The target is chemotaxis protein CheE from Brevundimonas: MTEPVAAPKPSTVRRVHTSLQRQMARPGGRLIIEAESRANQALDEQRDHVFTLLTANVDAIEALCATRPQDAPAQVYAFASAMVDMAGYLDVPTFFEAAFSLCEIADRMKSAGSWSWPSIEVHVRALRLTLAAQGQTSADSERLLEGLRALTAHVPPVG

The starting design is a 67-residue minibinder: MTFREKMRFMYNAGKLMRKNPGMTLKEAYRQLVEEGLSEKDIAELREFLLHVVGNPKLAKILEEAAA

Predicted starting complex, target first:
């Protein structure tokens, strides 16, 4: 590749997209990071794309709430944990806290053998609200996160 | 490391990559390790990535970053 041909073409954006998707479906993060190196102006497009990917992950968890397959706890955890890197990339801390809460409660419920779909559904709602607010802190988001902490507190940690 | 600290590590790595265009995930992990993780912390985090998150590629990246 010569530098003129590599003048930040859509392939750089495609590699960012591919790497984050690979963390959800397959490993591949190195390629994304290298492709991003010189395209500061493309960062806003990358944010919109990552935002779309996070929304798709929330949609996938919501679909699990509707279909309730036998391996749903593992799938919920896989989708929730896959969103954590993307939340950091978008710098959306309240969304991260909701995704963390989902990971924690899913792990505790799986270990305790006491899976609660209503608890997952509350987290889906929190993820959507915090994503729509782009992770910004507010009195409303703090109340929401407090409610999530209360839900998790009713499921003892496996120690 | 607590569960929150382990998840925060993953979050902070993504944030570093956003703030530093061109930074690889391995480089982000290395920086976070060097900022204050003990050998015990690294071992716990590796086990977390491998067995709780279930992503052996992330665990391998951590091993390489900590080497």
């Amino acid at each position: 590749m010569t530098e003129p041909v590599a003048a930040p073409k859509p392939s750089t954006v495609r590699r960012v997209h591919t790497s984050l998707q690979r963390q959800m479906a397959r490993p591949g993060g190195r390629l994304i990071i290298e492709a991003e190196s010189r395209a500061n102006q493309a960062l806003d497009e990358q944010r919109d794309h990552v935002f779309t990917l996070l929304t798709a992950n929330v949609d996938a968890i919501e679909a699990l709430c509707a279909t309730r397959p036998q391996d749903a706890p593992a799938q919920v955890y896989a989708f929730a944990s896959a969103m954590v890197d993307m939340a950091g990339y978008l710098d959306v801390p309240t969304f991260f806290e909701a995704a963390f809460s989902l990971c924690e409660i899913a792990d505790r419920m799986k270990s305790a053998g006491s899976w609660s779909w209503p608890s997952i559904e509350v987290h889906v709602r929190a993820l959507r609200l915090t994503l729509a607010a782009q992770g910004q802190t507010s009195a409303d988001s703090e109340r929401l996160l407090e409610g999530l902490r209360a839900l998790t507190a009713h499921v003892p940690p496996v120690g | 490391m607590t569960f929150r600290e382990k998840m925060r590590f993953m979050y902070n790595a993504g944030k570093l990559m956003r703030k530093n265009p061109g930074m690889t995930l391995k480089e982000a992990y290395r920086q976070l390790v060097e900022e204050g993780l003990s050998e015990k912390d690294i071992a716990e985090l590796r086990e977390f990535l491998l067995h709780v998150v279930g992503n052996p590629k992330l665990a391998k990246i951590l091993e390489e970053a900590a080497a």

The site on CheE is mostly helical. Leu43, Ala82, Val84, Ala87, Leu90, Pro93 and Cys103 offer nonpolar surface, along with the rings of Tyr77, Tyr89, Phe96 and Phe100. Ser81 adds a hydroxyl, and Gly88 has no side chain. The charge is largely negative, with Asp85, Glu97, Glu104 and Asp107 set against Arg47, while a loop supplies Asp91 and Val92.

All structures here are computed rather than measured, as is every verdict on whether binding rises, falls or holds. Changes are always in the binder, and each mutant is built on and compared with the incumbent, the best design so far.

## Mutant 1

Q: How do Phe3→Ile, Arg4→Thr, Tyr11→Phe and Arg18→Gln change binding?

A: They erode predicted binding. Helix 1 gives up two positive charges, a ring and a hydroxyl. Neither this mutant nor the start can be placed reliably on CheE, so contacts cannot explain the result. The start remains the incumbent.

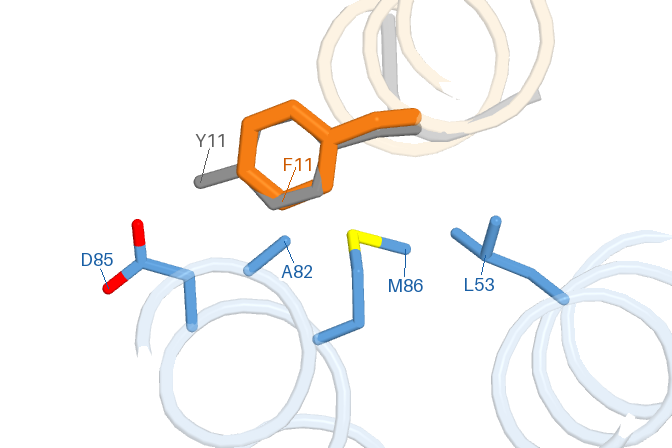
Tyr11→Phe near target Ala82, Asp85 and Met86, with the old side chain gray, the new one orange and target residues blue. Throughout, dashed lines are the polar contacts of just the one model drawn; only those that persist from model to model count as bonds in the text.

## Mutant 2

Q: Is the mutant with Phe3→His, Met7→Leu, Arg8→Ser and Leu58→Tyr an improvement over the incumbent?

A: No, it is a predicted step backward. Three changes fall in helix 1, and the fourth puts a ring on helix 4. Again there is no trustworthy complex to interpret, and none is kept.

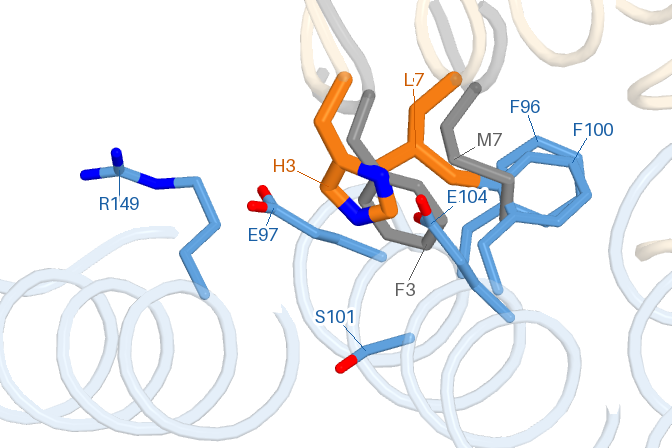
Met7→Leu and Phe3→His near target Phe96, Phe100 and Glu104.

## Mutant 3

Q: With Leu25→Arg, Val52→Glu and Lys57→Glu, does the design bind less or more avidly?

A: More avidly, by prediction, and it now takes a definite position on CheE. Arg25 in helix 2 forms a salt bridge with target Asp85, which leucine could not do. Glu52 in helix 3 lies near the like charge of target Asp107, and Glu57 in helix 4 finds no lasting partner. The bridge is a plausible cause, though it is not tested alone. All three changes carry forward.

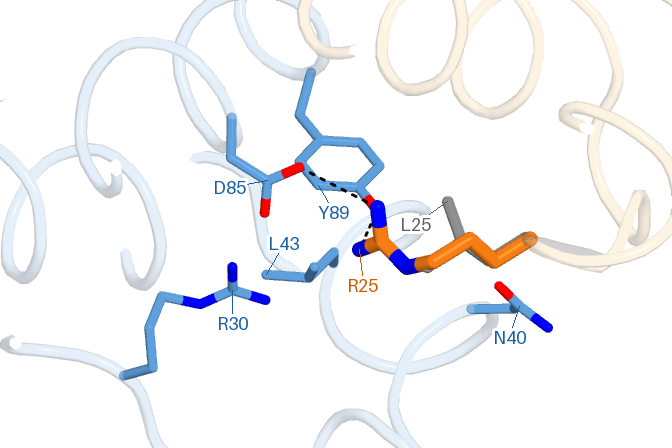
Leu25→Arg near target Leu43, Asp85 and Tyr89.

## Mutant 4

Q: Are Phe3→Tyr and Asn55→Leu likely to make the binder stickier?

A: No, it is predicted to be far less sticky, and both are dropped. The incumbent's Phe3 rests against target Phe100, Cys103 and Glu104, while its loop residue Asn55 has no regular contact. The mutant's placement is uncertain, so we cannot tell whether the added hydroxyl or the greasier loop is responsible.

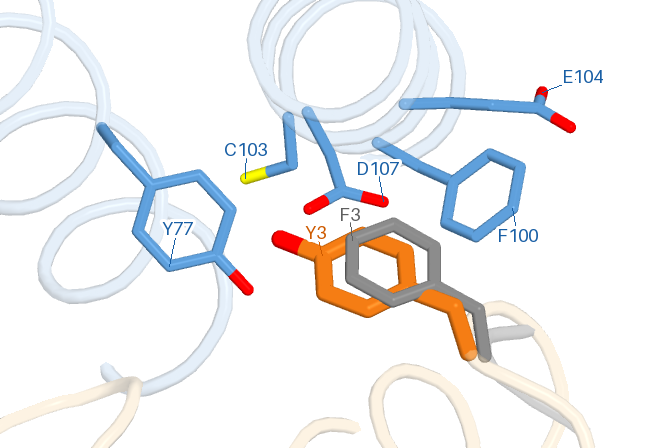
Phe3→Tyr near target Tyr77, Phe100 and Glu104.

## Mutant 5

Q: Briefly, what do Gly14→Gln and Val53→His do to binding?

A: They sharply erode predicted binding, and the incumbent stays. Gly14 in helix 1 grazes target Gly88 and Tyr89, and Val53 in helix 3 grazes target Ser81. Both replacements are larger and may crowd a close approach, although no dependable complex emerges to confirm it.

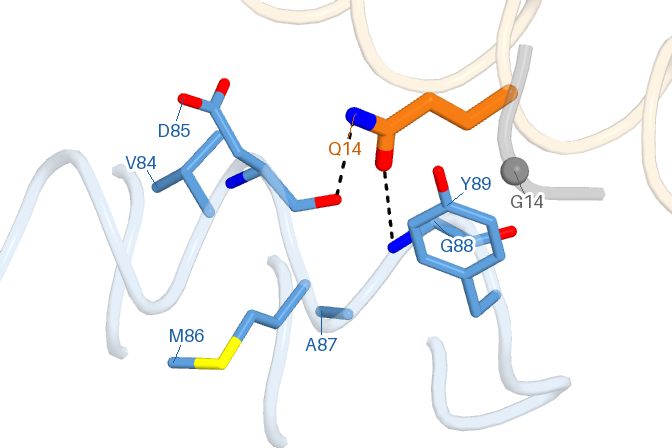
Gly14→Gln near target Asp85, Gly88 and Tyr89.

## Mutant 6

Q: Do Arg4→Trp, Thr24→Leu and Glu52→Tyr improve on the incumbent?

A: No, they are a long step backward in predicted binding. Arg4 pairs with target Glu97 and leans on target Phe100, and tryptophan cannot supply that charge. This loss may outweigh any relief from removing Glu52's charge near target Asp107. Thr24, in a loop, has no stable contact to lose. The mutant has no clear binding position and is set aside.

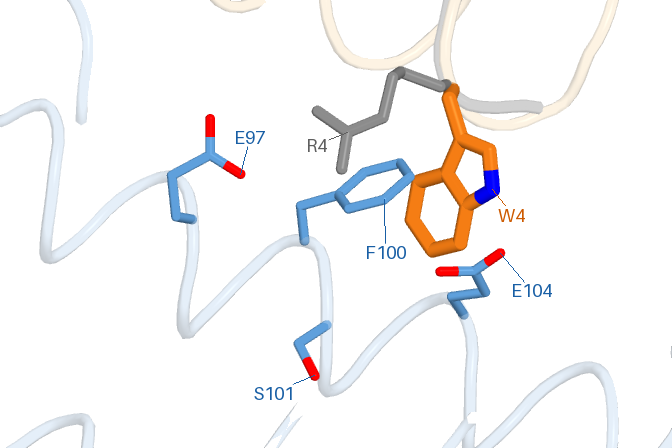
Arg4→Trp near target Glu97 and Phe100.

## Mutant 7

Q: Can you tell me whether Met7→Leu with Tyr11→Ile binds less or more avidly?

A: Far less avidly, as computed, so neither is kept. Met7 nestles against target Val84, Phe100 and Cys103. One helical turn along, Tyr11 covers target Ala87, Gly88 and Phe96. Both replacements are hydrophobic, yet the model no longer settles on a complex, suggesting that shape and reach matter at one or both positions.

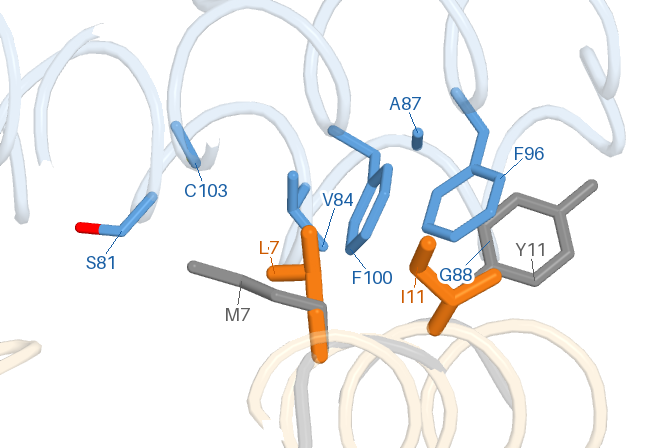
Tyr11→Ile and Met7→Leu near target Val84, Phe96 and Phe100.

## Mutant 8

Q: Would you expect Phe3→Tyr, Lys15→Glu and Arg18→Glu to make the binder stickier?

A: No, the prediction is far less sticky, and the incumbent holds. Its Lys15 lies against target Gly88, and its Arg18 against target Tyr89 and Asp91, near target Arg47. Two charge reversals may suit this acidic site poorly, but the mutant cannot be placed reliably, and Tyr3 is not tested separately.

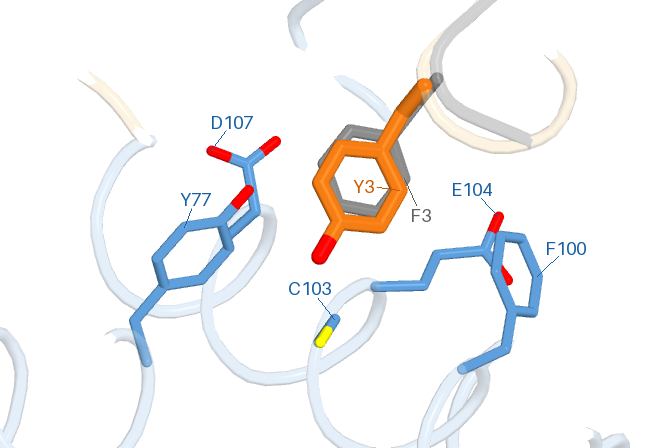
Phe3→Tyr beside target Tyr77, Phe100 and Cys103.

## Mutant 9

Q: How do Arg4→Leu, Lys15→Ile and Pro21→Lys change binding?

A: They erode modelled binding and are discarded. Leucine cannot reproduce Arg4's salt bridge to target Glu97, a possible cost. Isoleucine replaces the flexible lysine over target Gly88, while loop residue Pro21 has no persistent contact in the incumbent. The new contacts are unresolved.

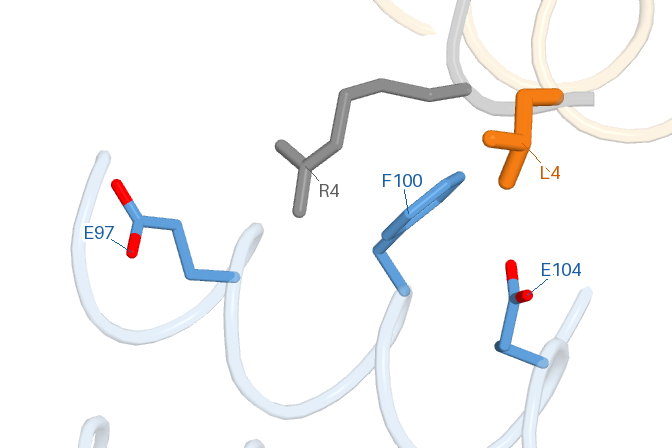
Arg4→Leu near target Glu97, Phe100 and Glu104.

## Mutant 10

Q: Is the combination of Met7→Tyr, Tyr11→Trp, Met17→Tyr and Leu58→Asp an improvement?

A: No, it is computed to be far worse, and nothing carries forward. Bulkier groups replace Met7 and Tyr11 on the target's nonpolar patch, and Met17 on target Tyr89. An acid replaces Leu58, which skims target Asp85. Crowding and repulsion are both reasonable guesses, with no reliable complex to decide between them.

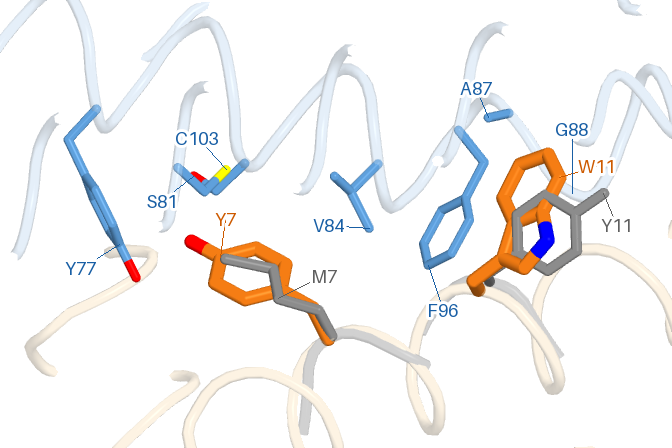
Tyr11→Trp and Met7→Tyr near target Val84, Ala87 and Phe96.

## Mutant 11

Q: Do Lys15→Arg, Arg18→Lys and Glu57→Val give less or more avid binding?

A: Less avid, the model says, so the incumbent stays. The helix 1 swaps preserve charge but alter the shapes offered to target Gly88, Tyr89 and Asp91. Glu57 has no steady partner, though valine generally favors helices less. With the mutant's position uncertain, the cause remains open.

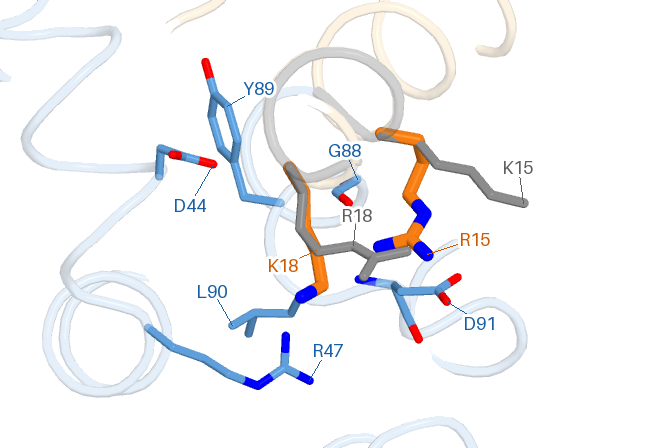
Arg18→Lys and Lys15→Arg near target Arg47, Tyr89 and Asp91.

## Mutant 12

Q: Are Leu58→Arg and Ile61→Glu likely to make the binder stickier?

A: Yes, it is predicted to be far stickier. Where Leu58 only brushes target Asp85, Arg58 lies against it and forms a salt bridge. Position 61, also in helix 4, has no consistent target contact before or after. The bridge is the visible explanation, but Glu61 could contribute indirectly. Both enter the incumbent.

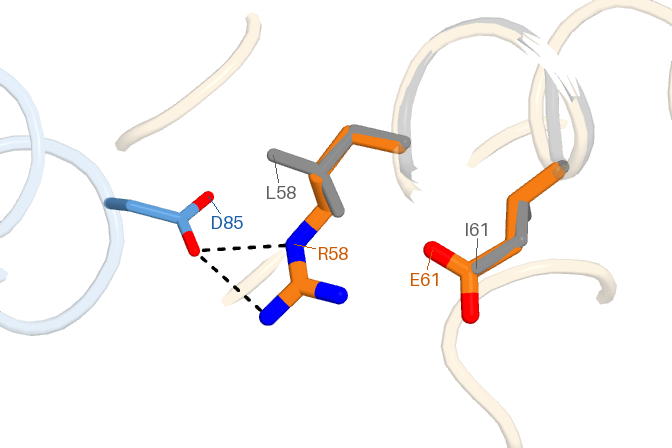
Leu58→Arg and Ile61→Glu with target Asp85.

## Mutant 13

Q: In short, how do Pro21→Tyr and Val53→Trp affect binding?

A: They greatly erode predicted binding and are not kept. Pro21 by now rests on target Leu43, and tyrosine reaches target Ala39 as well. Trp53 retains valine's contact with target Ser81, adds a hydrogen bond to it and presses on target Asp85. But the binder shifts, and Arg58 loses its close packing against that aspartate. Added local contacts may come at the expense of overall fit.

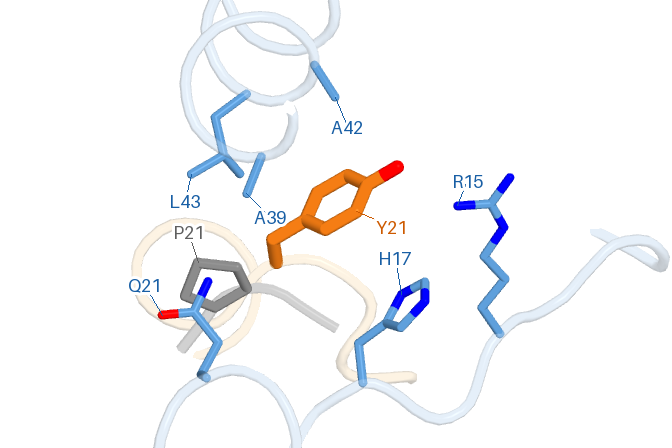
Pro21→Tyr near target Ala39, Ala42 and Leu43.

## Mutant 14

Q: Is Arg4→Lys with Glu52→Met an improvement over the incumbent?

A: No, it is a large predicted step backward, and both are dropped. Lys4 still touches target Phe100 but, despite its charge, loses the salt bridge to target Glu97. Met52 trades a like-charge encounter with target Asp107 for packing, which looks harmless. Suspicion therefore falls on the lost bridge, without proof.

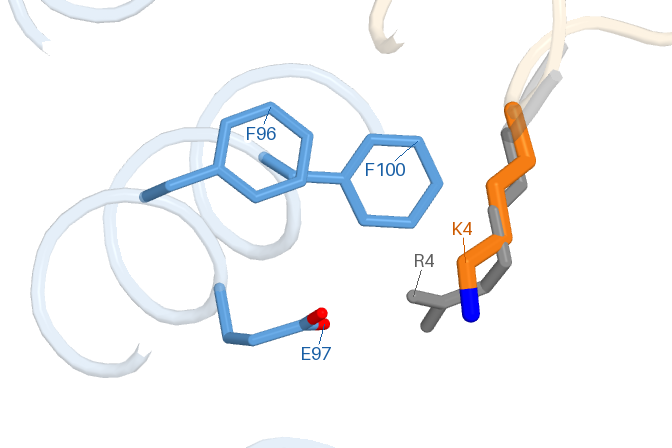
Arg4→Lys near target Phe96, Glu97 and Phe100.

## Mutant 15

Q: With Phe3→Tyr, Arg8→Glu, Met10→Arg and Arg18→Lys, does the design bind less or more avidly?

A: More avidly, by prediction, and all four carry forward. Tyr3 stays on target Phe100 and Glu104, leaves target Cys103 and hydrogen-bonds to target Tyr77. Met10 simply lies against target Val84 and Asp85. Arg10 keeps the valine contact, forms a salt bridge with the aspartate, and hydrogen-bonds to the side chain and backbone of target Ser81.

There are losses too. Glu8 remains on target Phe96 but lacks Arg8's bridge to target Glu97, and Lys18 remains on target Tyr89 but no longer packs against target Arg47. As the binder shifts, Tyr11 reaches target Val92, while Arg25 loses its bridge to target Asp85 and Arg58 its packing there. The new polar bonds plausibly outweigh these costs. Tyr3 and Lys18 also appear in earlier losing mutants, so a group's verdict need not apply to each member.

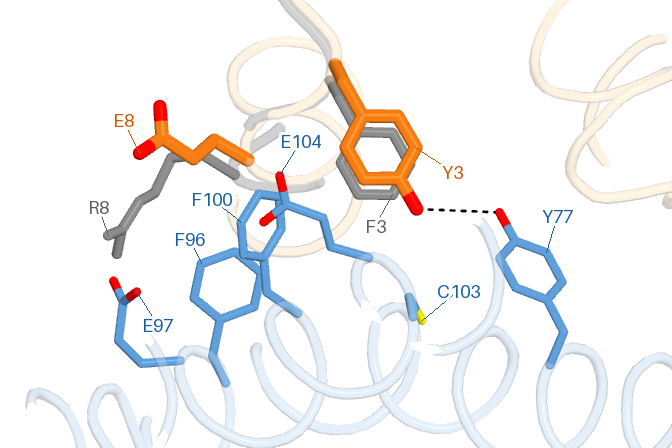
Phe3→Tyr and Arg8→Glu near target Tyr77, Phe96, Glu97 and Phe100.

## Mutant 16

Q: Should Tyr3→Phe, Arg10→Leu, Tyr11→Arg and Val53→Met make the binder stickier?

A: No, it is modelled as far less sticky, and the incumbent stands. The changes remove the groups bonding to target Tyr77, Ser81 and Asp85, along with the tyrosine that covers target Phe96 and bonds to the backbone of target Val92. Val53 has only glancing contacts. Any of these losses could matter, and no credible complex remains to inspect.

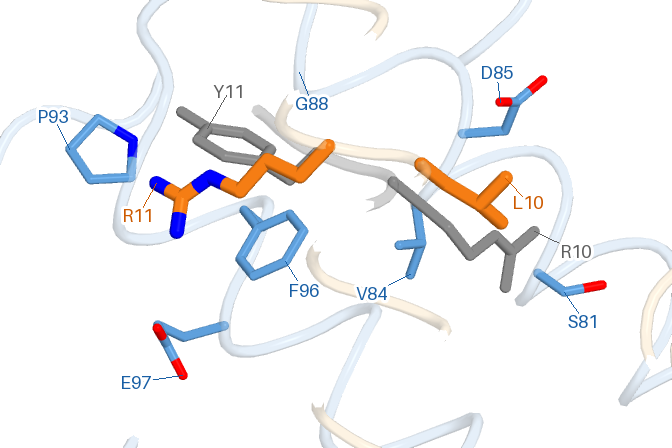
Tyr11→Arg and Arg10→Leu near target Ser81, Asp85 and Phe96.

## Mutant 17

Q: What, do Lys18→Arg and Arg58→Met do to binding?

A: They boost predicted binding, and both are kept. Arg18 adds contact with target Asp91, while staying on target Tyr89 and near target Arg47. Met58 gives up the bridge to target Asp85 and merely brushes it. The binder moves, bringing Arg10 snugly against that aspartate and Tyr11 onto target Pro93, while Lys15 loses its packing against target Gly88. Perhaps Arg58 is dispensable once Arg10 serves the same acid.

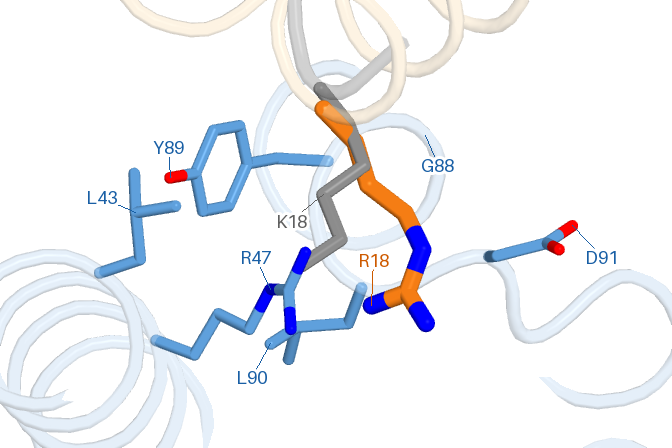
Lys18→Arg near target Arg47, Tyr89 and Asp91.

## Mutant 18

Q: Do Gly14→Tyr, Arg18→Lys, Pro21→Ala and Glu52→Leu improve on the incumbent?

A: No, predicted binding falls steeply, and none is kept. Gly14 skims target Asp85, Gly88 and Tyr89, probably leaving little room for a ring. But the binder residues facing target Asp91, Leu43 and Asp107 change too, and the mutant's placement is too doubtful to assign blame.

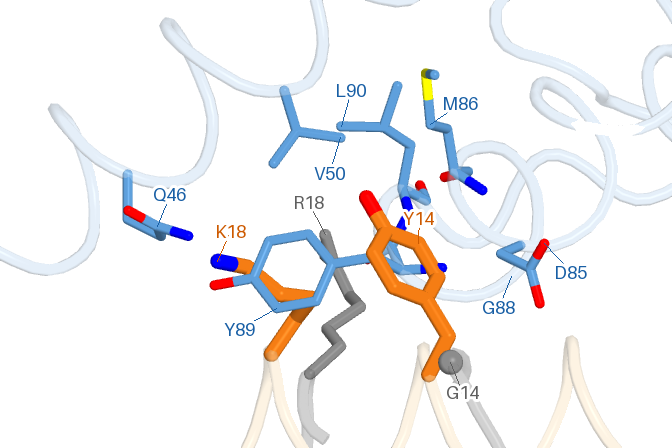
Arg18→Lys and Gly14→Tyr near target Asp85, Gly88 and Tyr89.

## Mutant 19

Q: Would you say Tyr3→Asn, Gly14→Leu, Met17→Tyr and Arg18→Gln give less or more avid binding?

A: Far less avid, as computed, so the incumbent stays. The binder loses its ring against target Phe100 and its arginine beside target Asp91, and gains bulk at two positions facing target Tyr89. Crowding at position 14 would fit all three replacements tried there, though none is tested alone or yields a clear complex.

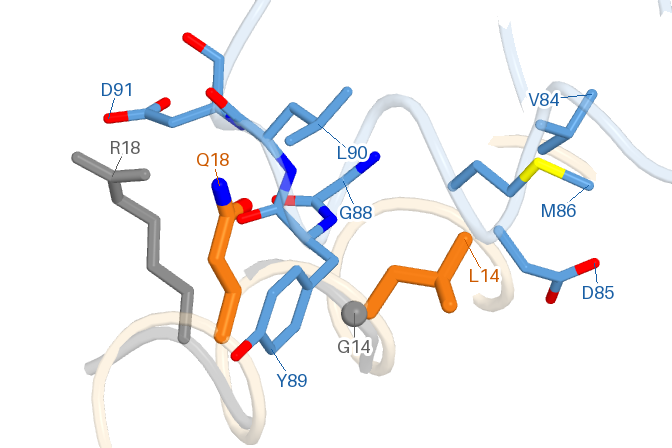
Arg18→Gln and Gly14→Leu near target Gly88, Tyr89 and Asp91.

## What CheE asks of a binder

The best design of the series is mutant 17: MTYREKMEFRYNAGKLMRKNPGMTRKEAYRQLVEEGLSEKDIAELREFLLHEVGNPEMAKELEEAAA

It carries Phe3→Tyr, Arg8→Glu, Met10→Arg, Leu25→Arg, Val52→Glu, Lys57→Glu, Leu58→Met and Ile61→Glu. Its predicted binding is far better than the start's, and its interface is modelled with confidence.

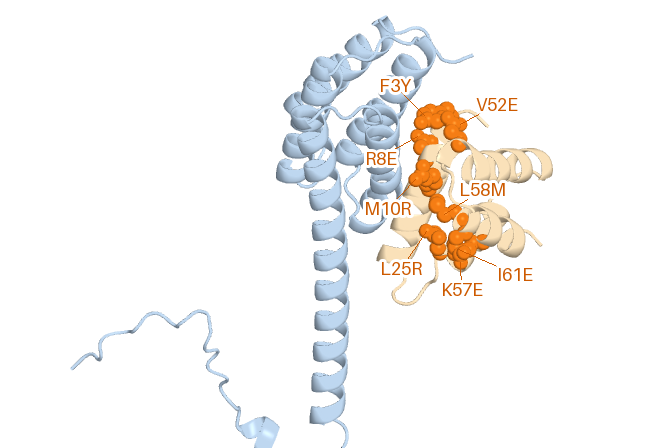
The final complex, with CheE pale blue, the binder pale orange and side chains that differ from the start as orange spheres.

The predictions favor an interface carried by binder helix 1. On the nonpolar patch, they favor a flexible Met7 against target Val84, Phe96, Phe100 and Cys103, flanked by aromatics. Tyr3 lies on target Phe100 and bonds to target Tyr77, while Tyr11 covers target Ala87, Gly88, Pro93 and Phe96. Farther along, Met17 meets target Tyr89, and the loop's Pro21 meets target Leu43.

They also favor long, positive side chains at the acids: Arg4 for target Glu97, Arg10 for target Asp85 and nearby Ser81, and Lys15 and Arg18 for target Asp91. Every improved design offers that central Asp85 an arginine, whether from binder position 25, 58 or 10.

The predictions disfavor added bulk at binder Gly14 or Val53, and replacement of Arg4, Met7, Tyr11, Lys15 or Pro21. Even removing the apparent repulsion between Glu52 and target Asp107 never features in a better mutant. Since every change comes in company, these preferences are inferred from combinations.